Scientist: The starting design is a 72-residue minibinder against Host range protein.

Target: MITVNRCTERASAIVWTVEYLGLPEGFTTLSEYADYVDELMDDAGYEEFYFKTAEGYPVAYVALCISNDIHHKGDILDITNIVLKPRTGFAPWVWRWVYAEATRRGCQWVSRCEHEHDGSIRNVFKRV

Starting binder: VEEGEYEVEIELPDGLTATLIKDEDGLIVDVDFKKEGSDEDEFEIVKEADEYMDPIKNFVEKHNAAVRKRLQ

A model of the two together, with the target as the first chain:
């Protein structure tokens, strides 16, 4: 059973990101990166959530907002950042929650961006 | 799939497949869903797989509980 709690601090997710993906290019310390992320995310106004097992172990972090663009009719639940801990077996159920949340908010779409090997970014949109 | 791990595929209706990743002890450590003939990743097909997700979760939990009991 996975529980979902509104995030009141994002330090754990930042540590996970660096642990799994490494420190992004241009940053020299974890502290420098954390300060950068905190400033941007605090200004952006995203809703942030932790996903935890019944035992309280975190398995995922999701940051989302409602967005719109001229190419998609209706509201879009945009998954602006997602961190899935590997080898926990919960990724499908995190995505189930995302679709359920989009439905609850009346969104027509779920979106996320994927970073390609060549440095490009692919935005993926799926109807709810 | 990491060293010492292996996949077990479960065929589902409508061209869906659930892939279970097992470790050396037989514990199921990951679950993925795919659709036949599709390059779509998991977040894209989860809606189609929805009715199978709870049964598979229950199976995984029971399976892992049995494996852990045997290892103790």
């Amino acid at each position: 059973m996975i529980t979902v709690n509104r995030c009141t601090e994002r330090a754990s997710a930042i540590v996970w990101t660096v642990e799994y993906l490494g420190l992004p290019e241009g940053f020299t310390t974890l502290s420098e990166y954390a300060d950068y992320v905190d400033e941007l995310m605090d200004d952006a106004g995203y809703e942030e959530f932790y996903f935890k097992t019944a035992e309280g172990y975190p398995v995922a972090y999701v940051a989302l907002c409602i967005s719109n663009d001229i190419h998609h009719k209706g509201d879009i639940l945009d998954i602006t950042n997602i961190v899935l801990k590997p080898r926990t077996g919960f990724a499908p159920w995190v995505w189930r929650w995302v679709y359920a949340e989009a439905t609850r908010r009346g969104c027509q779409w779920v979106s996320r961006c994927e970073h390609e090997h060549d440095g490009s970014i692919r935005n993926v949109f799926k109807r709810v | 799939v990491e060293e010492g791990e292996y996949e077990v595929e479960i065929e589902l209706p409508d061209g869906l497949t659930a892939t279970l990743i097992k470790d050396e002890d037989g514990l199921i450590v990951d679950v993925d869903f795919k659709k036949e003939g599709s390059d779509e990743d998991e977040f894209e097909i989860v809606k189609e797989a929805d009715e199978y997700m709870d049964p598979i979760k229950n199976f995984v939990e029971k399976h892992n509980a049995a494996v852990r009991k045997r290892l103790q």

How does it sit?

Colleague: All structures and outcomes here are computed predictions, not measurements. The binder's first helix lies against target Pro92, Trp93, Trp95, Arg96 and Tyr99, with binder Phe43 also reaching the target's strands. The binder's third strand touches target Arg87, Pro92 and Trp93. Mutations are always in the binder, and numbers above 72 always belong to the target.

Scientist: Loop residue Glu5 forms a salt bridge with target Arg87, and helix residue Glu42 touches Pro92. Could you tell me whether Glu5→Asp with Glu42→Phe improves affinity?

Colleague: Yes, predicted affinity improves, and this mutant becomes the baseline. Asp5 keeps the bridge, while Phe42 meets both Pro92 and Trp95. Covering that nonpolar patch may help, though neither mutation is tested alone.

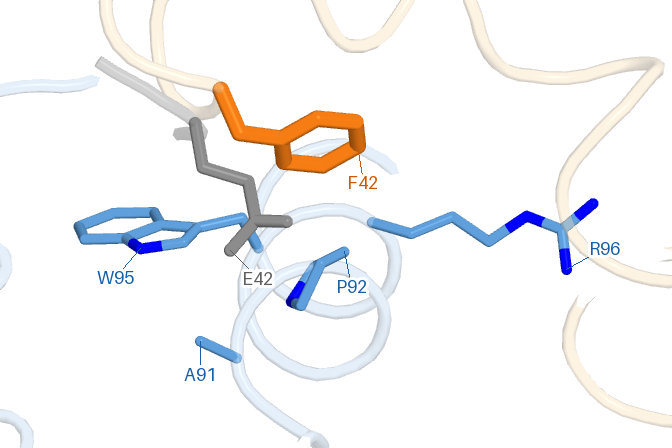
Glu42→Phe, old side chain gray and new orange, with target Ala91, Pro92, Trp95 and Arg96 in blue. Each close-up shows one of several predicted models, with close polar atoms joined by dashes; a bond that most other predictions lack is treated as absent in the text.

Scientist: Asp5 pairs with target Arg87, and loop residue Asp41 with Arg112, near Glu114. What happens with Asp5→Gln and Asp41→Gly?

Colleague: Predicted binding deteriorates sharply. Gln5 only grazes Arg87, and Gly41 makes no lasting contact. Losing two salt bridges is a plausible cause.

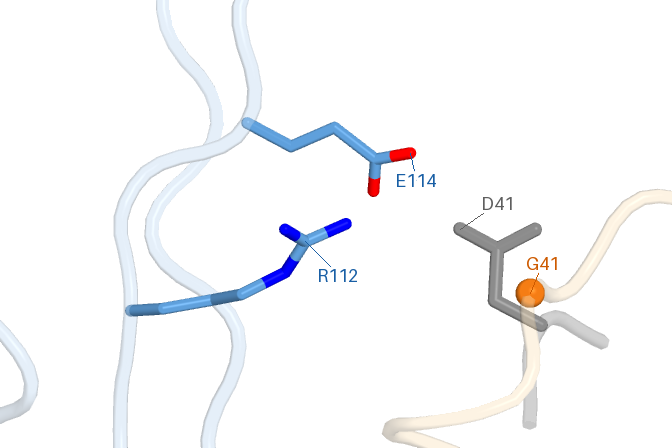
Asp41→Gly, with target Arg112 and Glu114.

Scientist: Helix residue Met53 rests against target Pro92, Trp93 and Arg96. Does Met53→Phe, with Asp41→Lys at the Arg112 bridge, make a weaker or stronger partner?

Colleague: Much weaker, the prediction suggests. Lys41 touches Glu114 but loses Arg112, and Phe53, Val31 and Phe33 all lose Trp93. The rigid ring may disrupt packing there.

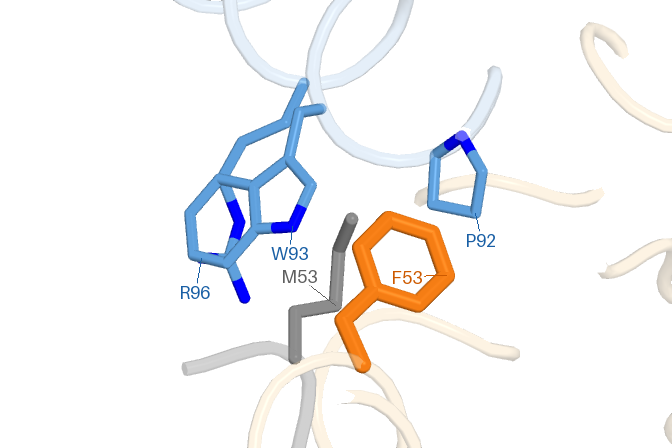
Met53→Phe, with target Pro92, Trp93 and Arg96.

Scientist: Loop residue Glu2 pairs with target Arg87, and helix residue Ile56 touches Trp93. Is Glu2→Lys with Ile56→Leu favourable or unfavourable?

Colleague: Neither; it is predicted to be neutral, so the baseline stays. Lys2 puts a like charge beside Arg87, and Leu56 scarcely reaches Trp93, suggesting that both original interactions are dispensable.

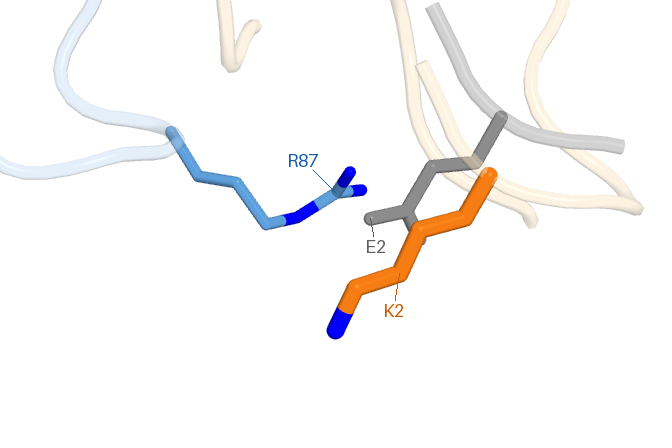
Glu2→Lys, with target Arg87.

Scientist: Phe42 covers target Pro92 and Trp95, while Met53 meets Pro92, Trp93 and Arg96. Is binding lost with Phe42→Leu and Met53→Leu?

Colleague: No, predicted binding improves, and both leucines join the baseline. Leu42 adds Ala91, Leu53 keeps the same neighbours, and binder Val31 and Val46 gain packing against Pro92. Compact nonpolar side chains may let the surfaces fit more closely.

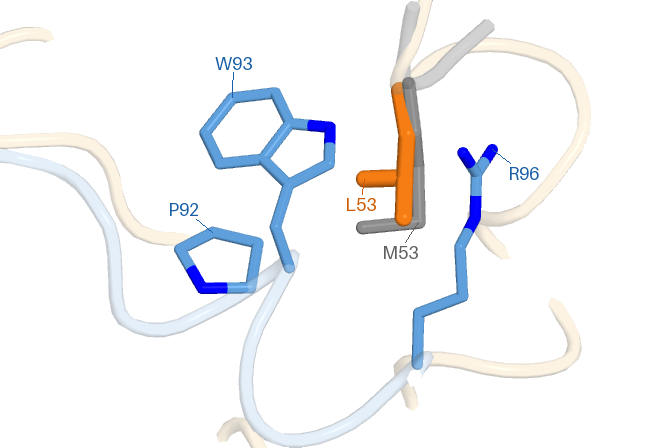
Met53→Leu, with target Pro92, Trp93 and Arg96.

Scientist: Leu42 covers target Ala91, Pro92 and Trp95; helix residue Lys47 touches Tyr99 and hydrogen-bonds to Val128's backbone. Does Leu42→Phe with Lys47→Arg improve affinity?

Colleague: No, modelled affinity drops steeply. Phe42 keeps those neighbours, Arg47 bonds to Arg127's backbone instead, and binder Val31 and Glu40 lose Pro92 and Lys126, respectively. Added bulk might shift the fit, but the blame cannot be divided.

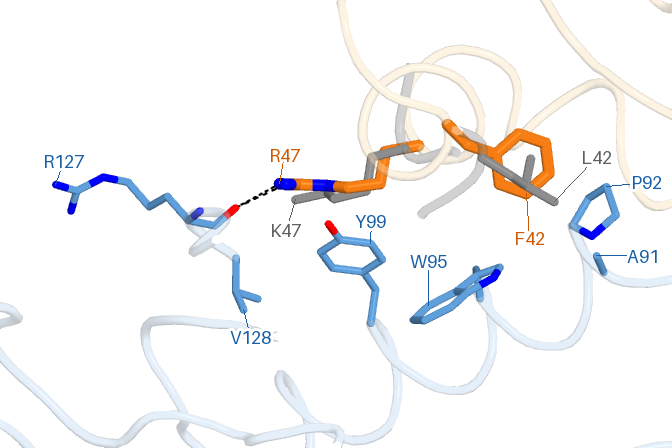
Leu42→Phe and Lys47→Arg, with target Ala91, Pro92, Trp95, Tyr99, Arg127 and Val128.

Scientist: Both new leucines lie against the target helix around Pro92. What happens on reverting them, Leu42→Glu and Leu53→Met?

Colleague: Binding is expected to deteriorate. Met53 keeps the same partners, but Glu42 loses Ala91 and Trp95, probably because a charged group suits that nonpolar patch poorly.

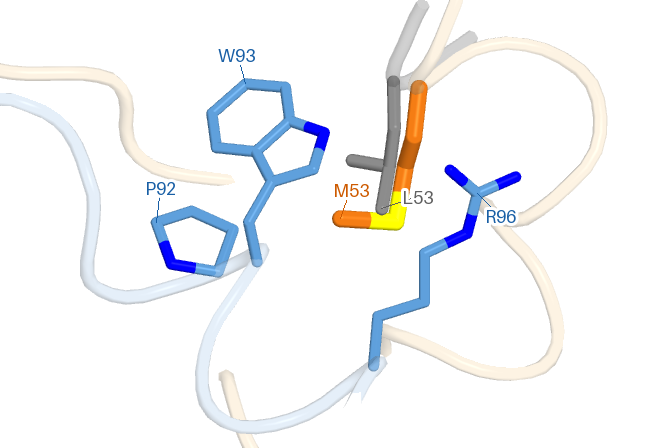
Leu53→Met, with target Pro92, Trp93 and Arg96.

Scientist: Strand residue Val29 touches target Arg87 and bonds backbone to backbone with Thr88 and Gly89; helix residue Asp54 pairs with Arg96. Is the Val29→Ala, Asp54→Asn mutant weaker or stronger?

Colleague: Far weaker, as modelled. Ala29 hardly reaches that loop, binder Glu2 and Asp5 lose their Arg87 bridges, and Asn54 offers Arg96 only a hydrogen bond. Either a loosened strand or the missing charge could be responsible.

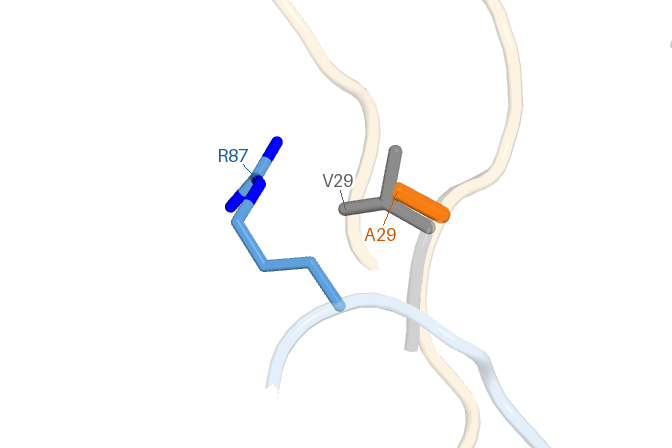
Val29→Ala, with target Arg87.

Scientist: Asp5 bridges to target Arg87, and Leu42 covers Ala91, Pro92 and Trp95. Is Asp5→Glu with Leu42→Asn favourable or unfavourable?

Colleague: Unfavourable, by prediction. Glu5 keeps its bridge, although Glu2 loses its own, and Asn42 touches only Pro92. Even an uncharged polar group seems a poor substitute for leucine.

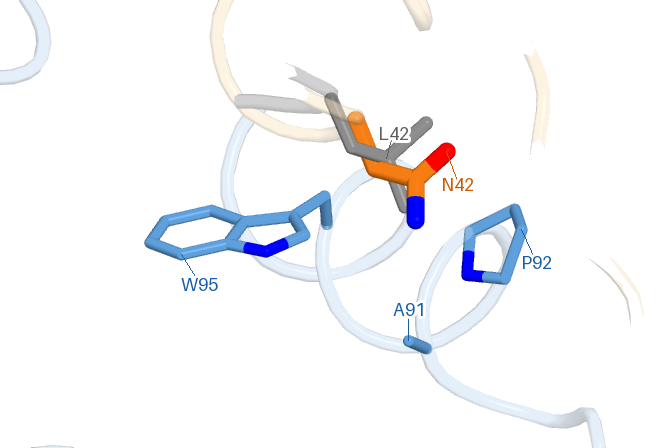
Leu42→Asn, with target Ala91, Pro92 and Trp95.

Scientist: On the helix, Asp50 pairs with target Arg96 and Lys57 lies against Trp93. Is binding lost with Asp50→Tyr and Lys57→Leu?

Colleague: No, predicted binding is preserved, though neither mutation is carried forward. Tyr50 rests against Arg96 and Leu57 against Trp93, so packing may compensate for the missing salt bridge.

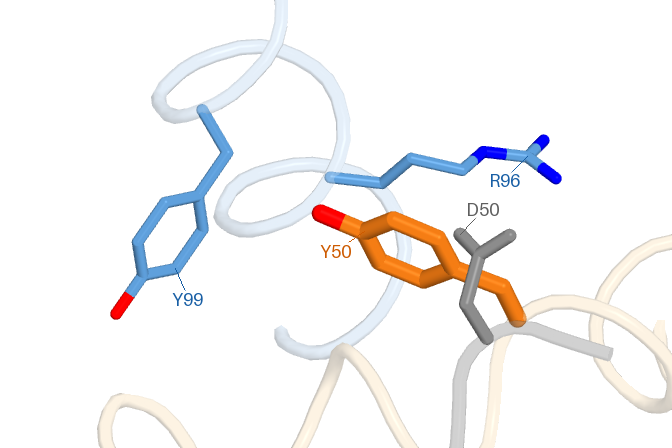
Asp50→Tyr, with target Arg96 and Tyr99.

Scientist: Strand residue Phe33 touches target Pro92, and Lys47 meets Tyr99 and Val128. Could you say whether Phe33→Trp with Lys47→Phe improves affinity?

Colleague: No, computed affinity falls sharply. The binder has no reliable placement, so contacts cannot explain the result, though two bulkier side chains might crowd the interface.

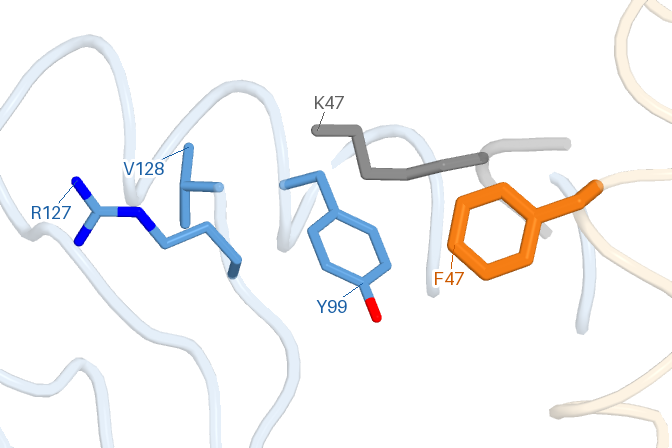
Lys47→Phe, with target Tyr99, Arg127 and Val128.

Scientist: Phe43 nestles among target Trp95, Tyr99, Val110, Ser111, Arg112, Val124 and Lys126, while Asp54 pairs with Arg96. What happens with Phe43→Gln and Asp54→Tyr?

Colleague: Predicted binding deteriorates badly, and the binder's position becomes uncertain. Removing a ring with so many neighbours is plausibly costly, but losing Asp54's charge could matter too.

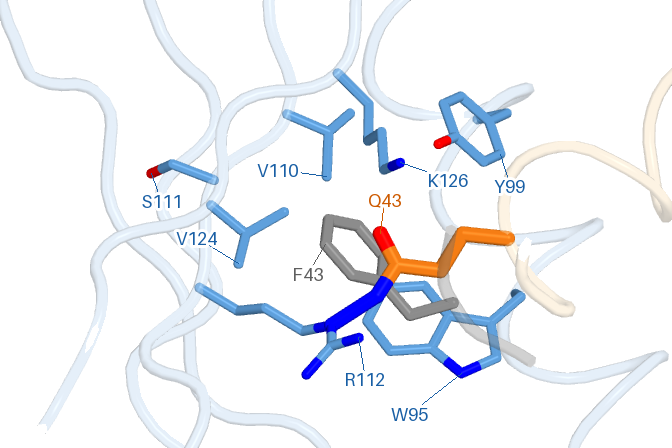
Phe43→Gln, with target Trp95, Tyr99, Val110, Ser111, Arg112, Val124 and Lys126.

Scientist: Asp5 pairs with target Arg87; helix residue Glu44 pairs with Arg122 and touches Val124 and Lys126. Does Asp5→Pro with Glu44→Asp make a weaker or stronger partner?

Colleague: Much weaker, it appears from the prediction. Pro5 has no stable contact, Glu2 also loses Arg87, and Asp44 retains only Lys126. Proline cannot form a salt bridge, and aspartate may be too short to reach Arg122.

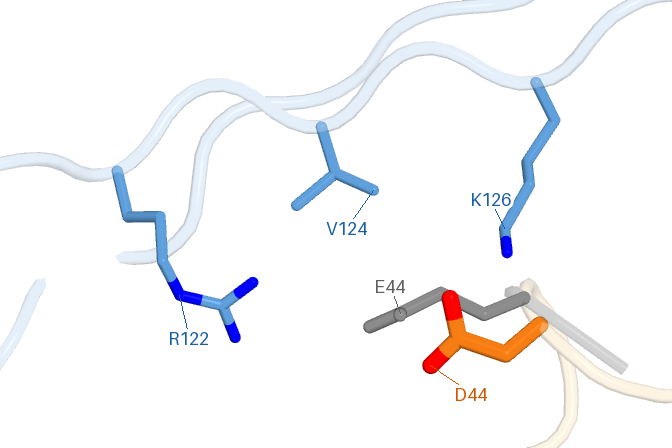
Glu44→Asp, with target Arg122, Val124 and Lys126.

Scientist: Strand residue Asp30 only brushes target Arg87 and Gly89, while Phe43 sits between the target's helix and strands. Is Asp30→His with Phe43→Tyr favourable or unfavourable?

Colleague: Strongly unfavourable in the prediction, with no dependable arrangement to inspect. Tyrosine's hydroxyl may not suit that enclosed site, although His30 cannot be excluded as the cause.

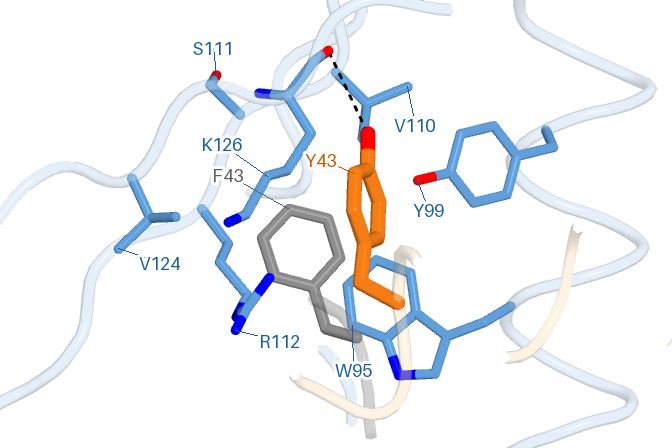
Phe43→Tyr, with target Trp95, Tyr99, Val110, Ser111, Arg112, Val124 and Lys126.

Scientist: Lys47 meets target Tyr99 and Val128, whereas Val60, further along the helix, has no consistent contact. Is binding lost with Lys47→Arg and Val60→Lys?

Colleague: No, a gain is predicted, and this mutant becomes the baseline. Arg47 keeps Tyr99 and bonds to Arg127's backbone; Lys60 bonds to Thr88's backbone and touches Gly89. Lysine's reach may supply an extra anchor. Arg47 also appears in the much poorer mutant with Phe42, so its own contribution is unclear.

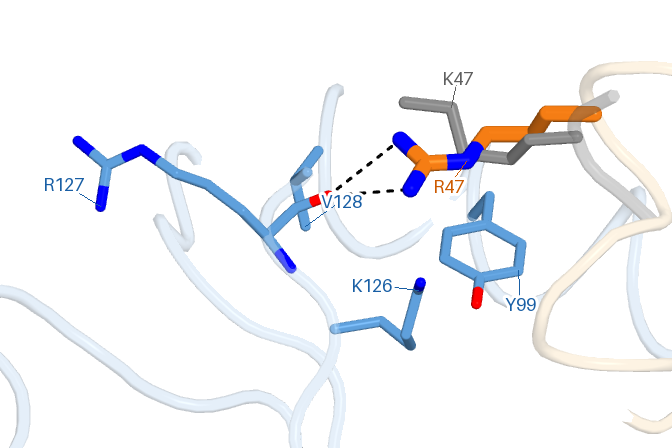
Lys47→Arg, with target Tyr99, Lys126, Arg127 and Val128.

Scientist: Helix residue Pro55 makes no lasting target contact, and Lys57 touches Trp93. Does Pro55→Glu with Lys57→Glu improve affinity?

Colleague: No, predicted affinity is steady, and the baseline stands. Glu55 finds no partner, while Glu57 keeps Trp93 and, like binder Glu61, bonds to the backbone of target Met1. Extra hydrogen bonds apparently need not bring a gain.

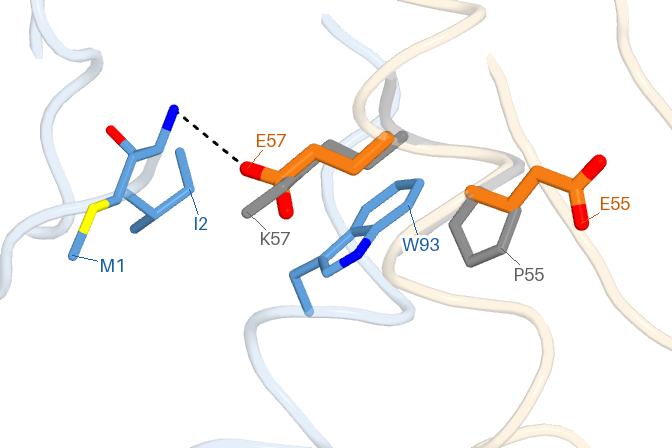
Lys57→Glu and Pro55→Glu, with target Met1, Ile2 and Trp93.

Scientist: Leu42 covers target Ala91, Pro92 and Trp95, and Leu53 meets Trp93 and Arg96. Is the Leu42→Ile, Leu53→Phe mutant weaker or stronger?

Colleague: Far weaker, by prediction, with no trustworthy placement to explain why. Both replacements are nonpolar, so shape may be the problem, and both mutants containing Phe53 fare badly.

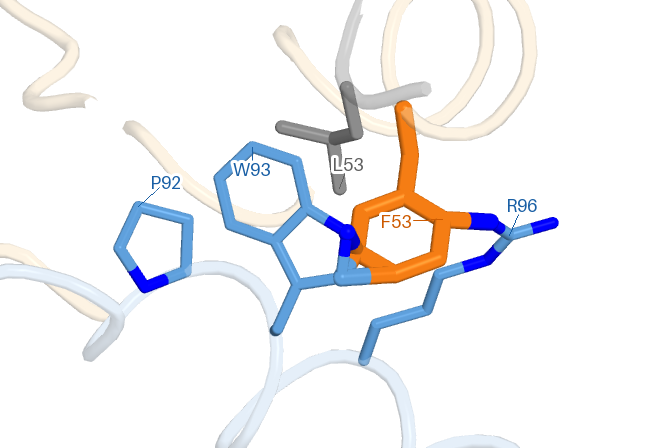
Leu53→Phe, with target Pro92, Trp93 and Arg96.

Scientist: Which design comes out best?

Colleague: The one carrying Glu5→Asp, Glu42→Leu, Lys47→Arg, Met53→Leu and Val60→Lys. It is predicted to bind far better than the start, with a confidently modelled interface.

Final binder: VEEGDYEVEIELPDGLTATLIKDEDGLIVDVDFKKEGSDEDLFEIVREADEYLDPIKNFKEKHNAAVRKRLQ

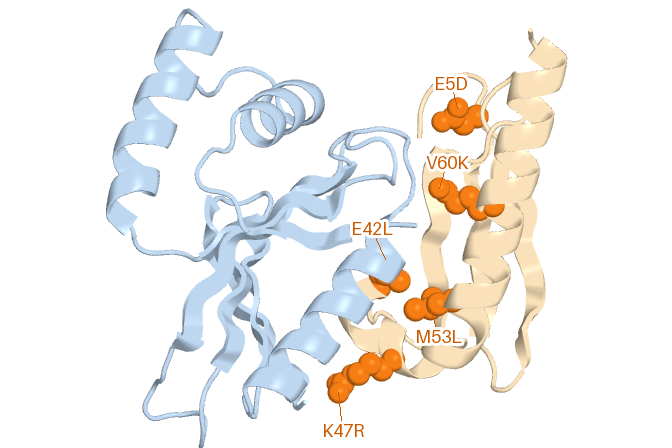
The final complex, target pale blue and binder pale orange, with side chains that differ from the start as orange spheres.

Scientist: What does this target want from a binder?

Colleague: The mutations come in pairs, so individual preferences are inferences. The predictions favour a close-fitting nonpolar centre: leucines at binder positions 42 and 53 against the target helix, supported by Val31, Phe33 and Val46, with Phe43 between that helix and the target's strands.

Around it, they favour acidic residues at 5, 41, 44 and 54, facing the target's basic side chains. Val29 holds against the target loop from Arg87 to Gly89, while long hydrogen-bond donors at 47 and 60 reach the target's backbone. Positions 2, 50, 55, 56 and 57 look more tolerant.

The predictions argue against polar residues at 42, phenylalanine at 53, replacing Phe43, adding aromatic bulk at 33 and 47 together, shortening 29 or 44, and removing the negative charges at 5, 41 and 54.